Biochemist: The target is a cyclic nucleotide-binding domain-containing protein from Pseudomonadota: MMMDDLILQTLRNSTLTEELRDAEIEELANIITVHEYKAGEYLLQPGNSMLRNTLMILATGEVEATATLDGEKATLHLLQPGDLAGIITFVGGSAAQISATVVAKTNSKMLLLDRSRLESFLSTNPAIVYYVMRGIVRHVHGIVRRMNMQSVEMSNYIYQQGGRY

The starting binder is a nanobody, numbered sequentially along its chain: QVQLVESGGGLVQAGGSLRLSCAASGFTVGDDRMAWYRQAPGKEREWVAAIAAGTDNTKYADSVKGRFTISRDNAKNTVYLQMNSLKPEDTAVYYCYVNAYGRYWGQGTQVTVSA

Structure prediction before any mutation:
Amino acid sequence: MMMDDLILQTLRNSTLTEELRDAEIEELANIITVHEYKAGEYLLQPGNSMLRNTLMILATGEVEATATLDGEKATLHLLQPGDLAGIITFVGGSAAQISATVVAKTNSKMLLLDRSRLESFLSTNPAIVYYVMRGIVRHVHGIVRRMNMQSVEMSNYIYQQGGRY
Amino acid sequence: QVQLVESGGGLVQAGGSLRLSCAASGFTVGDDRMAWYRQAPGKEREWVAAIAAGTDNTKYADSVKGRFTISRDNAKNTVYLQMNSLKPEDTAVYYCYVNAYGRYWGQGTQVTVSA
């Protein structure tokens, strides 16, 4: 698959671009770079500012997000092609956010979207910026909705102690 | 619990049509983005089409654009893939997919397009 085809197909398979027209996706593709990671290579680590303002989209391979709590690693999720990484630092830049380590499980290719390059569209095609940011909000809204459901389920489980199932 | 059940696969001659269905339970189809993937023997699974949550925005892989149409019927909690002008290269197991903060795949339905 040619590199331009990989970028376009990956973008089309992402919640990031759900509200973009095909022509707008093509323009977005022009500011995206591709980075290759070997199996075992780290993409993001707590305390590393190198990709602070970069949104990552998995194009090929398998990538795992993990967190460390009290010295123990726990897998948060395994990314599929089209999934996003680096959202928190891309939109907020806050070091106070939950920190996750992102590592390639297999040889992987990632699309990298730099925030300043995205914002350059504010003068030429601001609709791209607006709909990309809406796509991020829609993605985060889905995460929050699921977390709310899990909190209700946990609360029901806790308060049903003593066989109230 | 989330379940996805595909149906509608089969054997068809090149140039023919099939309509795949994905009946969902355990979540509401319109609330989450849904997609179709396919996997030919010995090949990597590839994305085919997607329909956005809350809207009717659709996206397609270049290899199927203009020939396949993804749609949904929220009343039936079902997603469809209308496949027209089928080619032998479309032969694969087709999977329905949702990421509703948890990744769920159907068991797949075989589509075979004879030359």
């Amino acid at each position: 698959m040619m590199m331009d085809d990989l970028i376009l197909q990956t973008l089309r398979n992402s919640t990031l671009t759900e509200e973009l027209r095909d022509a707008e996706i093509e323009e977005l593709a022009n500011i995206i770079t591709v980075h290759e990671y070997k199996a075992g290579e780290y993409l993001l680590q707590p305390g590393n500012s190198m990709l602070r303002n970069t949104l990552m989209i998995l194009a090929t391979g398998e990538v795992e997000a993990t967190a460390t709590l009290d010295g123990e690693k726990a897998t948060l999720h395994l990314l599929q092609p089209g999934d996003l990484a680096g959202i928190i630092t891309f939109v907020g830049g806050s070091a106070a956010q939950i920190s996750a380590t992102v590592v390639a499980k297999t040889n992987s290719k990632m699309l990298l979207l730099d925030r300043s390059r995205l914002e350059s569209f504010l003068s030429t095609n601001p609709a791209i910026v607006y709909y990309v940011m809406r796509g991020i909000v829609r993605h985060v809204h889905g995460i929050v909705r699921r977390m709310n459901m899990q909190s209700v389920e946990m609360s029901n489980y806790i308060y049903q102690q003593g066989g109230r199932y | 619990q989330v379940q996805l059940v595909e149906s509608g696969g089969g054997l068809v001659q090149a140039g023919g049509s099939l309509r795949l269905s994905c009946a969902a339970s355990g979540f509401t189809v319109g609330d989450d983005r849904m997609a179709w993937y396919r996997q030919a023997p010995g090949k990597e699974r590839e994305w085919v089409a997607a329909i956005a949550a809350g809207t009717d925005n659709t996206k397609y892989a270049d290899s199927v654009k203009g020939r396949f149409t993804i749609s949904r019927d929220n009343a039936k909690n079902t997603v469809y893939l209308q496949m027209n002008s089928l080619k032998p290269e479309d032969t694969a197991v087709y999977y329905c997919y949702v990421n509703a903060y948890g990744r769920y795949w159907g068991q797949g339905t075989q589509v075979t397009v004879s030359a």

Structural biologist: All the structures and binding outcomes here are computed predictions, with no assay behind them.

Biochemist: In the first round, does R103V, in the binder's CDR3, improve affinity?

Structural biologist: Yes, predicted affinity improves, and this becomes the baseline. R103 forms a salt bridge with target D83, hydrogen-bonds to the backbone of L78 and rests against Q80. Valine keeps only the Q80 contact, while binder R33 gains packing against target N13. Since polar bonds are lost, the contacts don't readily explain the gain.

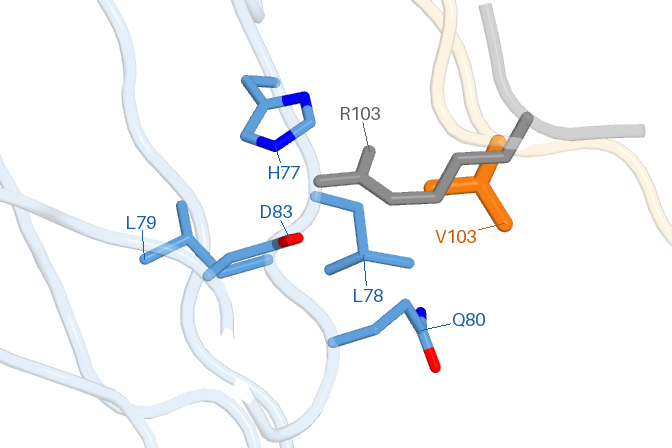
R103V near target L78, Q80 and D83, with the old side chain in gray, the new one in orange and target residues in blue. Dashes in these pictures mark polar contacts in a single prediction; the description keeps to bonds found in a majority of the models.

Biochemist: True or false: R33L, in CDR1, binds less tightly than the baseline.

Structural biologist: True, it is predicted to bind far less tightly, and no reliable binding pose emerges. R33 lies along target loop residues N13, S14 and T15, hydrogen-bonding to N13 and pairing with the negative charge of E18. Leucine can make neither polar interaction, which probably accounts for the loss.

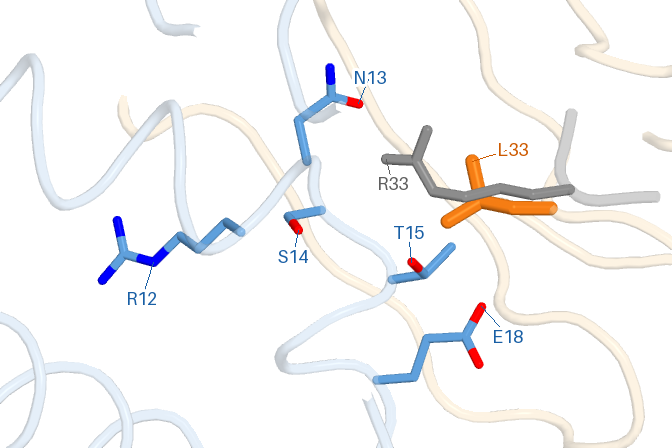
R33L beside target N13, S14, T15 and E18.

Biochemist: Could K59P, in CDR2, boost binding?

Structural biologist: No, it likely reduces binding sharply, leaving the model unable to place the binder with confidence. K59 packs against target R12 and I25 and hydrogen-bonds to the backbone at E18 and L20. Proline lacks the reach and the amino group for that, and may also distort the binder's backbone.

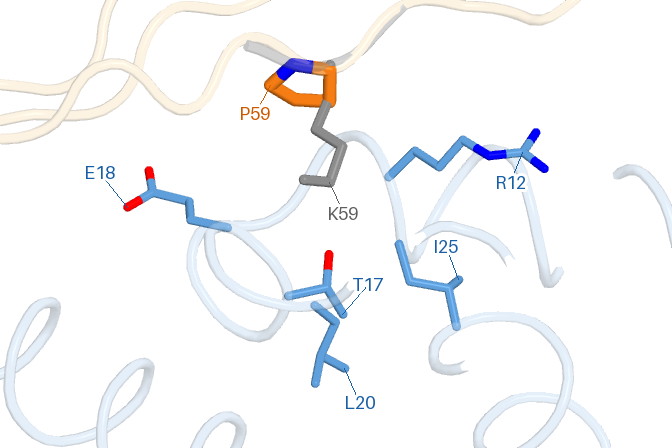
K59P laid onto the earlier design's pose, near target R12, E18, L20 and I25.

Biochemist: Would D32T in CDR1 with Y101F in CDR3 make a stronger or weaker candidate?

Structural biologist: Neither; the pair seems equivalent in the predictions, so the baseline stays. D32 has a salt bridge with target R145, which threonine only grazes. At 101, tyrosine rests on target R146, whereas phenylalanine sits against R145 and M149. The mutations could each be neutral or could offset one another.

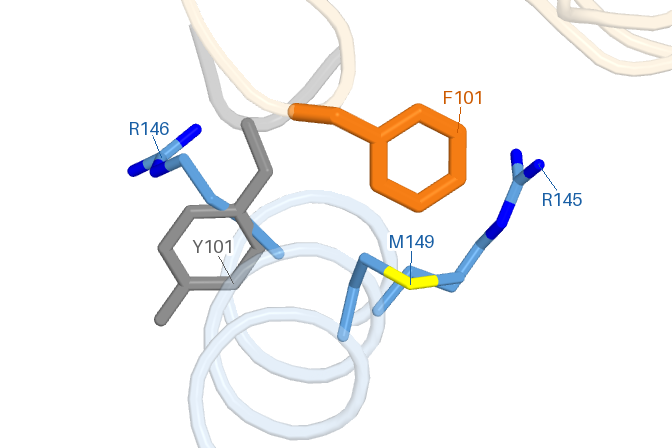
Y101F near target R145, R146 and M149, with the old binder laid onto the new pose.

Biochemist: Does V103Y tend to improve or spoil binding?

Structural biologist: It is predicted to do neither, so valine stays. Of the target's residues, valine touches only Q80, while tyrosine spreads across H77, L78, L79 and Q80 and hydrogen-bonds to the L78 backbone. A larger footprint brings no evident benefit here.

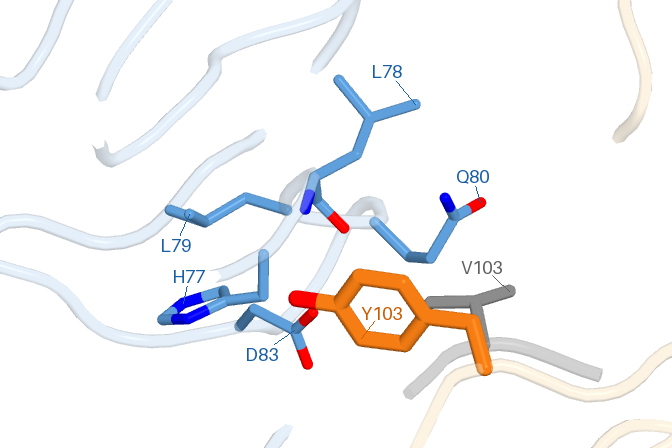
V103Y beside target H77, L78, L79 and Q80.

Biochemist: Do R33Q and K59M together raise affinity?

Structural biologist: No, computed affinity drops steeply, with no trustworthy pose. Glutamine can hydrogen-bond but cannot replace R33's salt bridge to target E18. Methionine resembles lysine's hydrocarbon stem but cannot donate its hydrogen bonds to the target's E18 and L20 backbone. Either loss, or both, could be responsible.

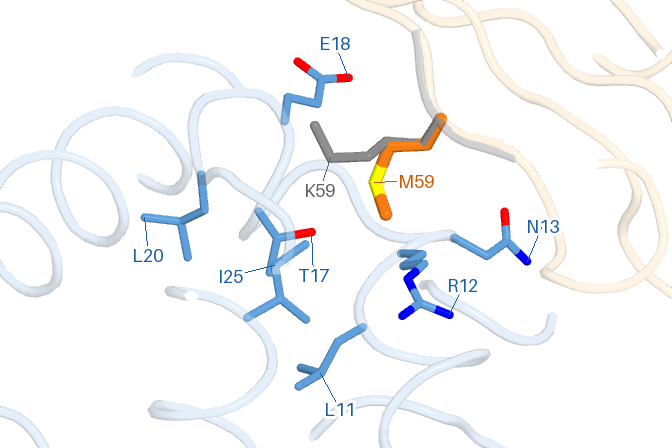
K59M laid onto the earlier design's pose, near target R12, E18, L20 and I25.

Biochemist: True or false: T55I in CDR2, combined with Y101F, binds less tightly than the baseline.

Structural biologist: False; it is predicted to bind more tightly, and both mutations join R103V in the baseline. T55 only brushes target R138, whereas isoleucine packs against both E19 and R138, plausibly using the hydrocarbon parts of those charged side chains. F101 rests on target R146, as tyrosine does. The added packing suggests a role for I55, but neither mutation is tested alone.

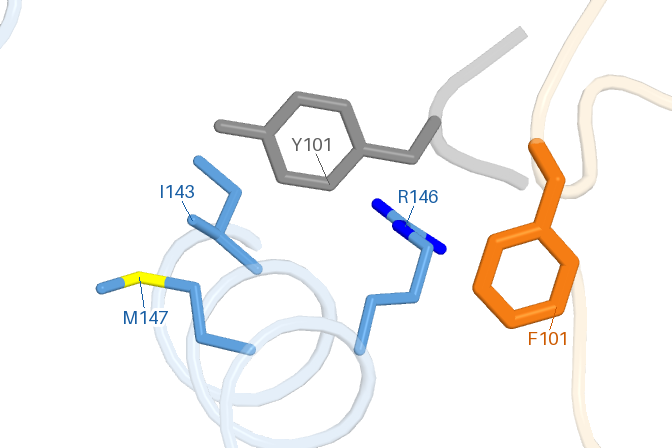
Y101F near target I143, R146 and M147.

Biochemist: Could R33T strengthen binding?

Structural biologist: No, it likely weakens binding greatly, and no convincing pose remains. In this baseline, R33 hydrogen-bonds to both the side chain and backbone of target N13 and keeps its salt bridge to E18. Threonine is polar but short and neutral. Together with the leucine result, this suggests that the position needs arginine's reach and charge.

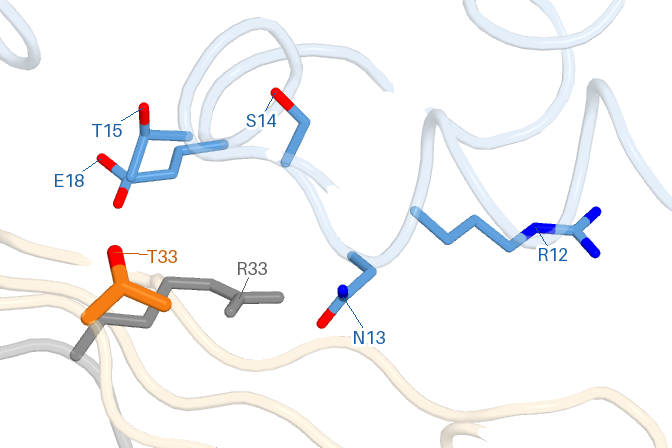
R33T beside target N13 and E18.

Biochemist: Is A52P in CDR2 with V103T a stronger or weaker candidate?

Structural biologist: Weaker, going by the predictions. Proline still touches target E18, and threonine still touches Q80. Nearby, however, binder I55 loses its packing on target E19, and K59 loses its hydrogen bond to the E18 backbone. Proline may be shifting CDR2, though a cost from V103T can't be excluded.

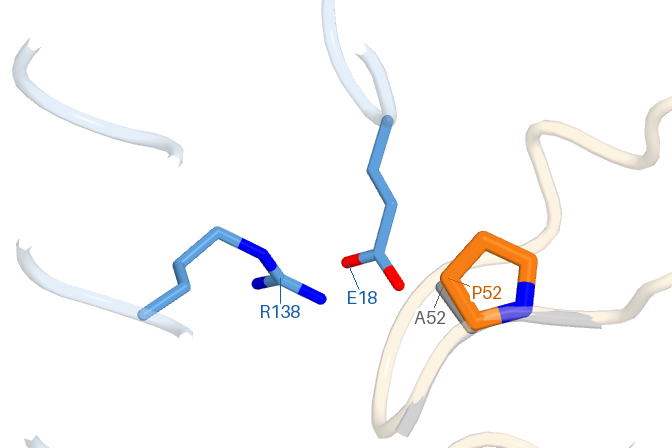
A52P near target E18 and R138.

Biochemist: Does D31I in CDR1, together with I55G, help or harm binding?

Structural biologist: The modelled binding suffers badly. D31 makes a backbone hydrogen bond with target R145, which gives way to packing by isoleucine. Glycine at 55 has no lasting contact, giving up target E19 and R138. Binder D32 also loses a salt bridge to target R146, and Y97 loses contact with Q80. The damage can't be assigned to one mutation.

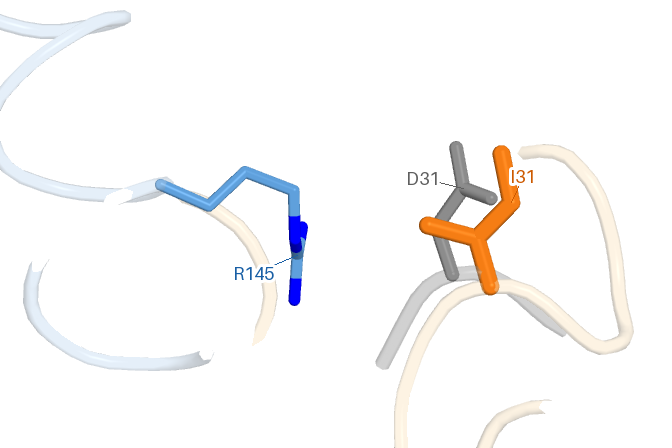
D31I beside target R145.

Biochemist: Does D32E improve affinity?

Structural biologist: No, predicted affinity is steady, so aspartate stays. Both acids form salt bridges with R145 and R146 on a target helix, and those flexible arginines presumably accommodate the extra length. Binder Y97 loses its contact with target Q80 at no apparent cost.

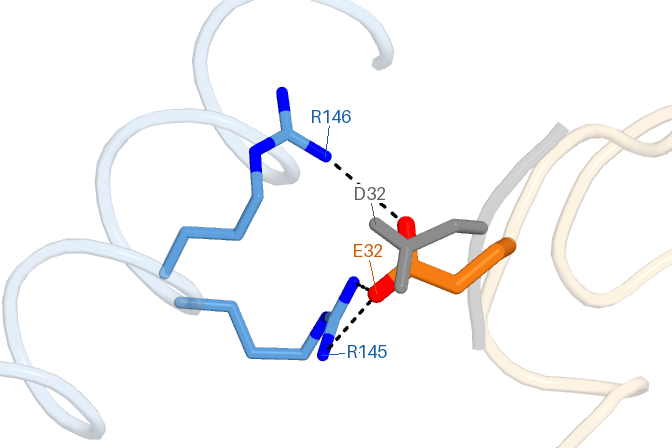
D32E beside target R145 and R146.

Biochemist: True or false: I55V with N57L, both in CDR2, binds less tightly than the baseline.

Structural biologist: True, the prediction is for looser binding. The shorter valine loses target E19 and scarcely reaches R138. Leucine at 57 packs against E19 but gives up asparagine's hydrogen bond to the target's E18 backbone. The new packing apparently fails to make up for those losses.

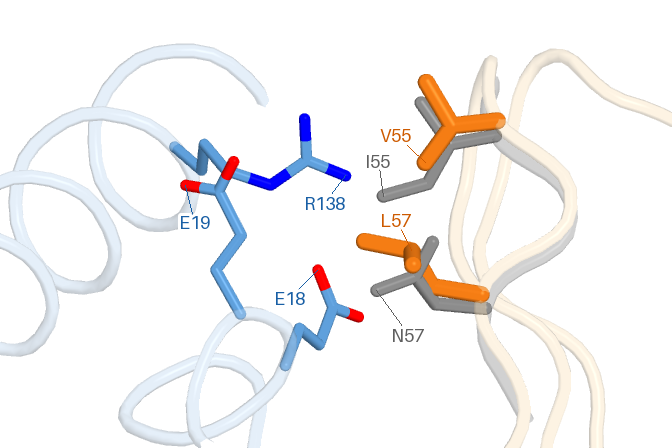
I55V and N57L near target E18, E19 and R138.

Biochemist: Could K59S with V103M boost binding?

Structural biologist: No, the pair likely reduces it severely, and the binder's placement becomes uncertain. Serine is probably too short to reproduce K59's packing on target R12 and I25 or its bonds to the E18 and L20 backbone. Methionine replaces the valine that touches target Q80. I suspect K59S, since position 103 accepts other large residues, but that is an inference.

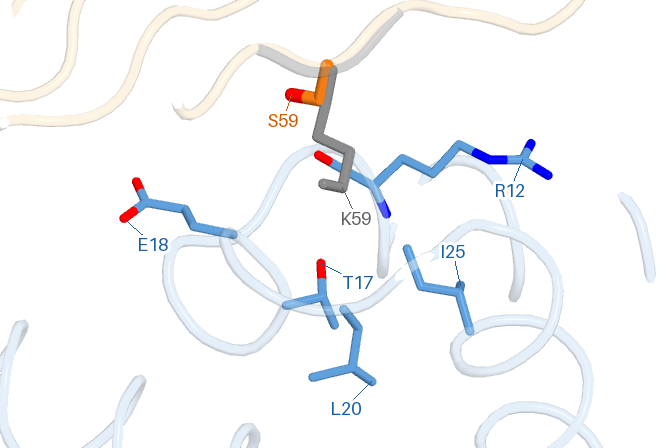
K59S laid onto the earlier design's pose, near target R12, E18, L20 and I25.

Biochemist: Would V103K be a stronger or weaker candidate?

Structural biologist: Neither; it looks equivalent in the model, and valine stays. Lysine keeps the contact with target Q80 and restores the D83 salt bridge and L78 backbone bond seen with arginine. Meanwhile, binder R33 loses its bond to the target's N13 backbone, and Y97 leaves Q80. Positive charge alone therefore seems not to explain why arginine fares worse than valine.

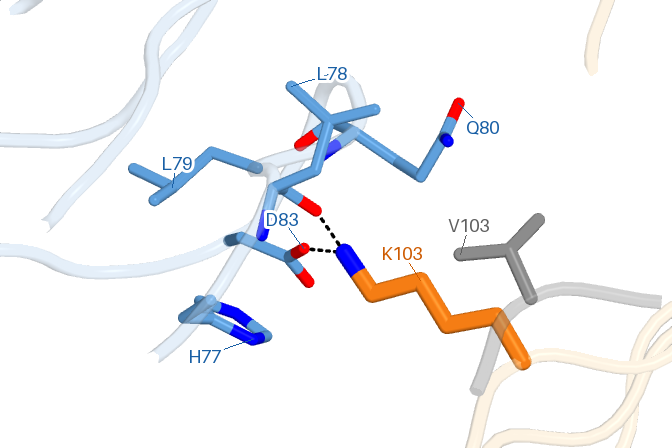
V103K near target L78, Q80 and D83.

Biochemist: Does D31R tend to improve or spoil binding?

Structural biologist: It spoils predicted binding by a wide margin. The backbone hydrogen bond with target R145 survives, although binder R33 loses its bond to the N13 backbone. Those contacts hardly explain so large a drop. Perhaps it is costly to remove an acid, and add a positive charge, near the target's R145 and R146.

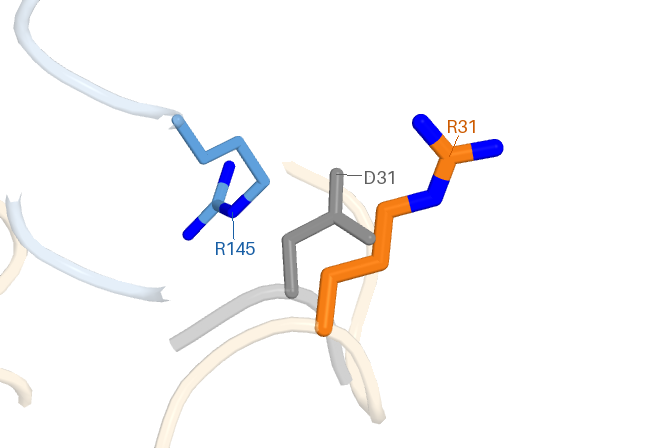
D31R beside target R145.

Biochemist: Does A53I in CDR2, together with F101Y, improve affinity?

Structural biologist: No, expected affinity falls a long way, and no dependable pose is found. A53 makes a backbone hydrogen bond with target R138, and F101 rests on R146. Tyrosine at 101 is compatible with a pose in earlier designs, so crowding by isoleucine at 53 is the likelier cause, though it isn't isolated.

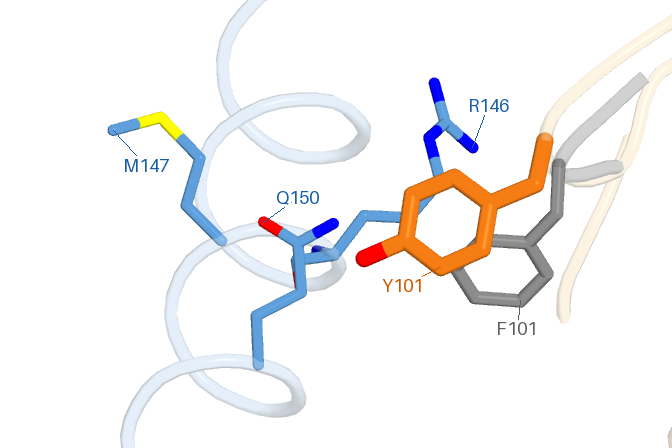
F101Y laid onto the earlier design's pose, near target R146, M147 and Q150.

Biochemist: Which design is best overall?

Structural biologist: The one carrying T55I, Y101F and R103V. It is predicted to bind far better than the start, with moderate confidence in its modelled interface.

Its sequence is: QVQLVESGGGLVQAGGSLRLSCAASGFTVGDDRMAWYRQAPGKEREWVAAIAAGIDNTKYADSVKGRFTISRDNAKNTVYLQMNSLKPEDTAVYYCYVNAFGVYWGQGTQVTVSA

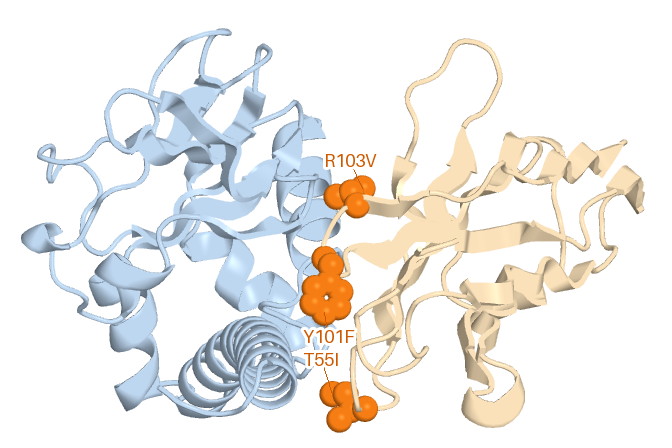
The final complex, with the target in pale blue, the binder in pale orange and side chains that differ from the start as orange spheres.

Biochemist: What does this target want from a binder?

Structural biologist: The predictions favor long, positively charged donors facing the target loop from N13 to L20. Binder R33 engages N13 and E18, while K59 bonds to the E18 and L20 backbone. Every variant replacing either one loses a reliable pose. Around them, framework residues make contacts that no round tests: Y37 and W47 with target N13, D62 with R12, and K65 with D22.

Near target R145 and R146, the predictions favor keeping binder D31. Either acid suits position 32, threonine there is tolerated alongside Y101F, and the best design rests F101 on R146. Facing target E18, E19 and R138, they favor small alanines at 52 and 53, isoleucine's hydrophobic bulk at 55 and asparagine's hydrogen bond at 57, though that evidence comes from paired mutations. Position 103, by target Q80, is permissive: valine, tyrosine and lysine do about equally well.

The things to avoid are replacing R33 or K59, putting arginine at 31 or 103, and probably adding proline to CDR2, enlarging 53 or shrinking 55. Extra contacts alone do not guarantee better predicted binding.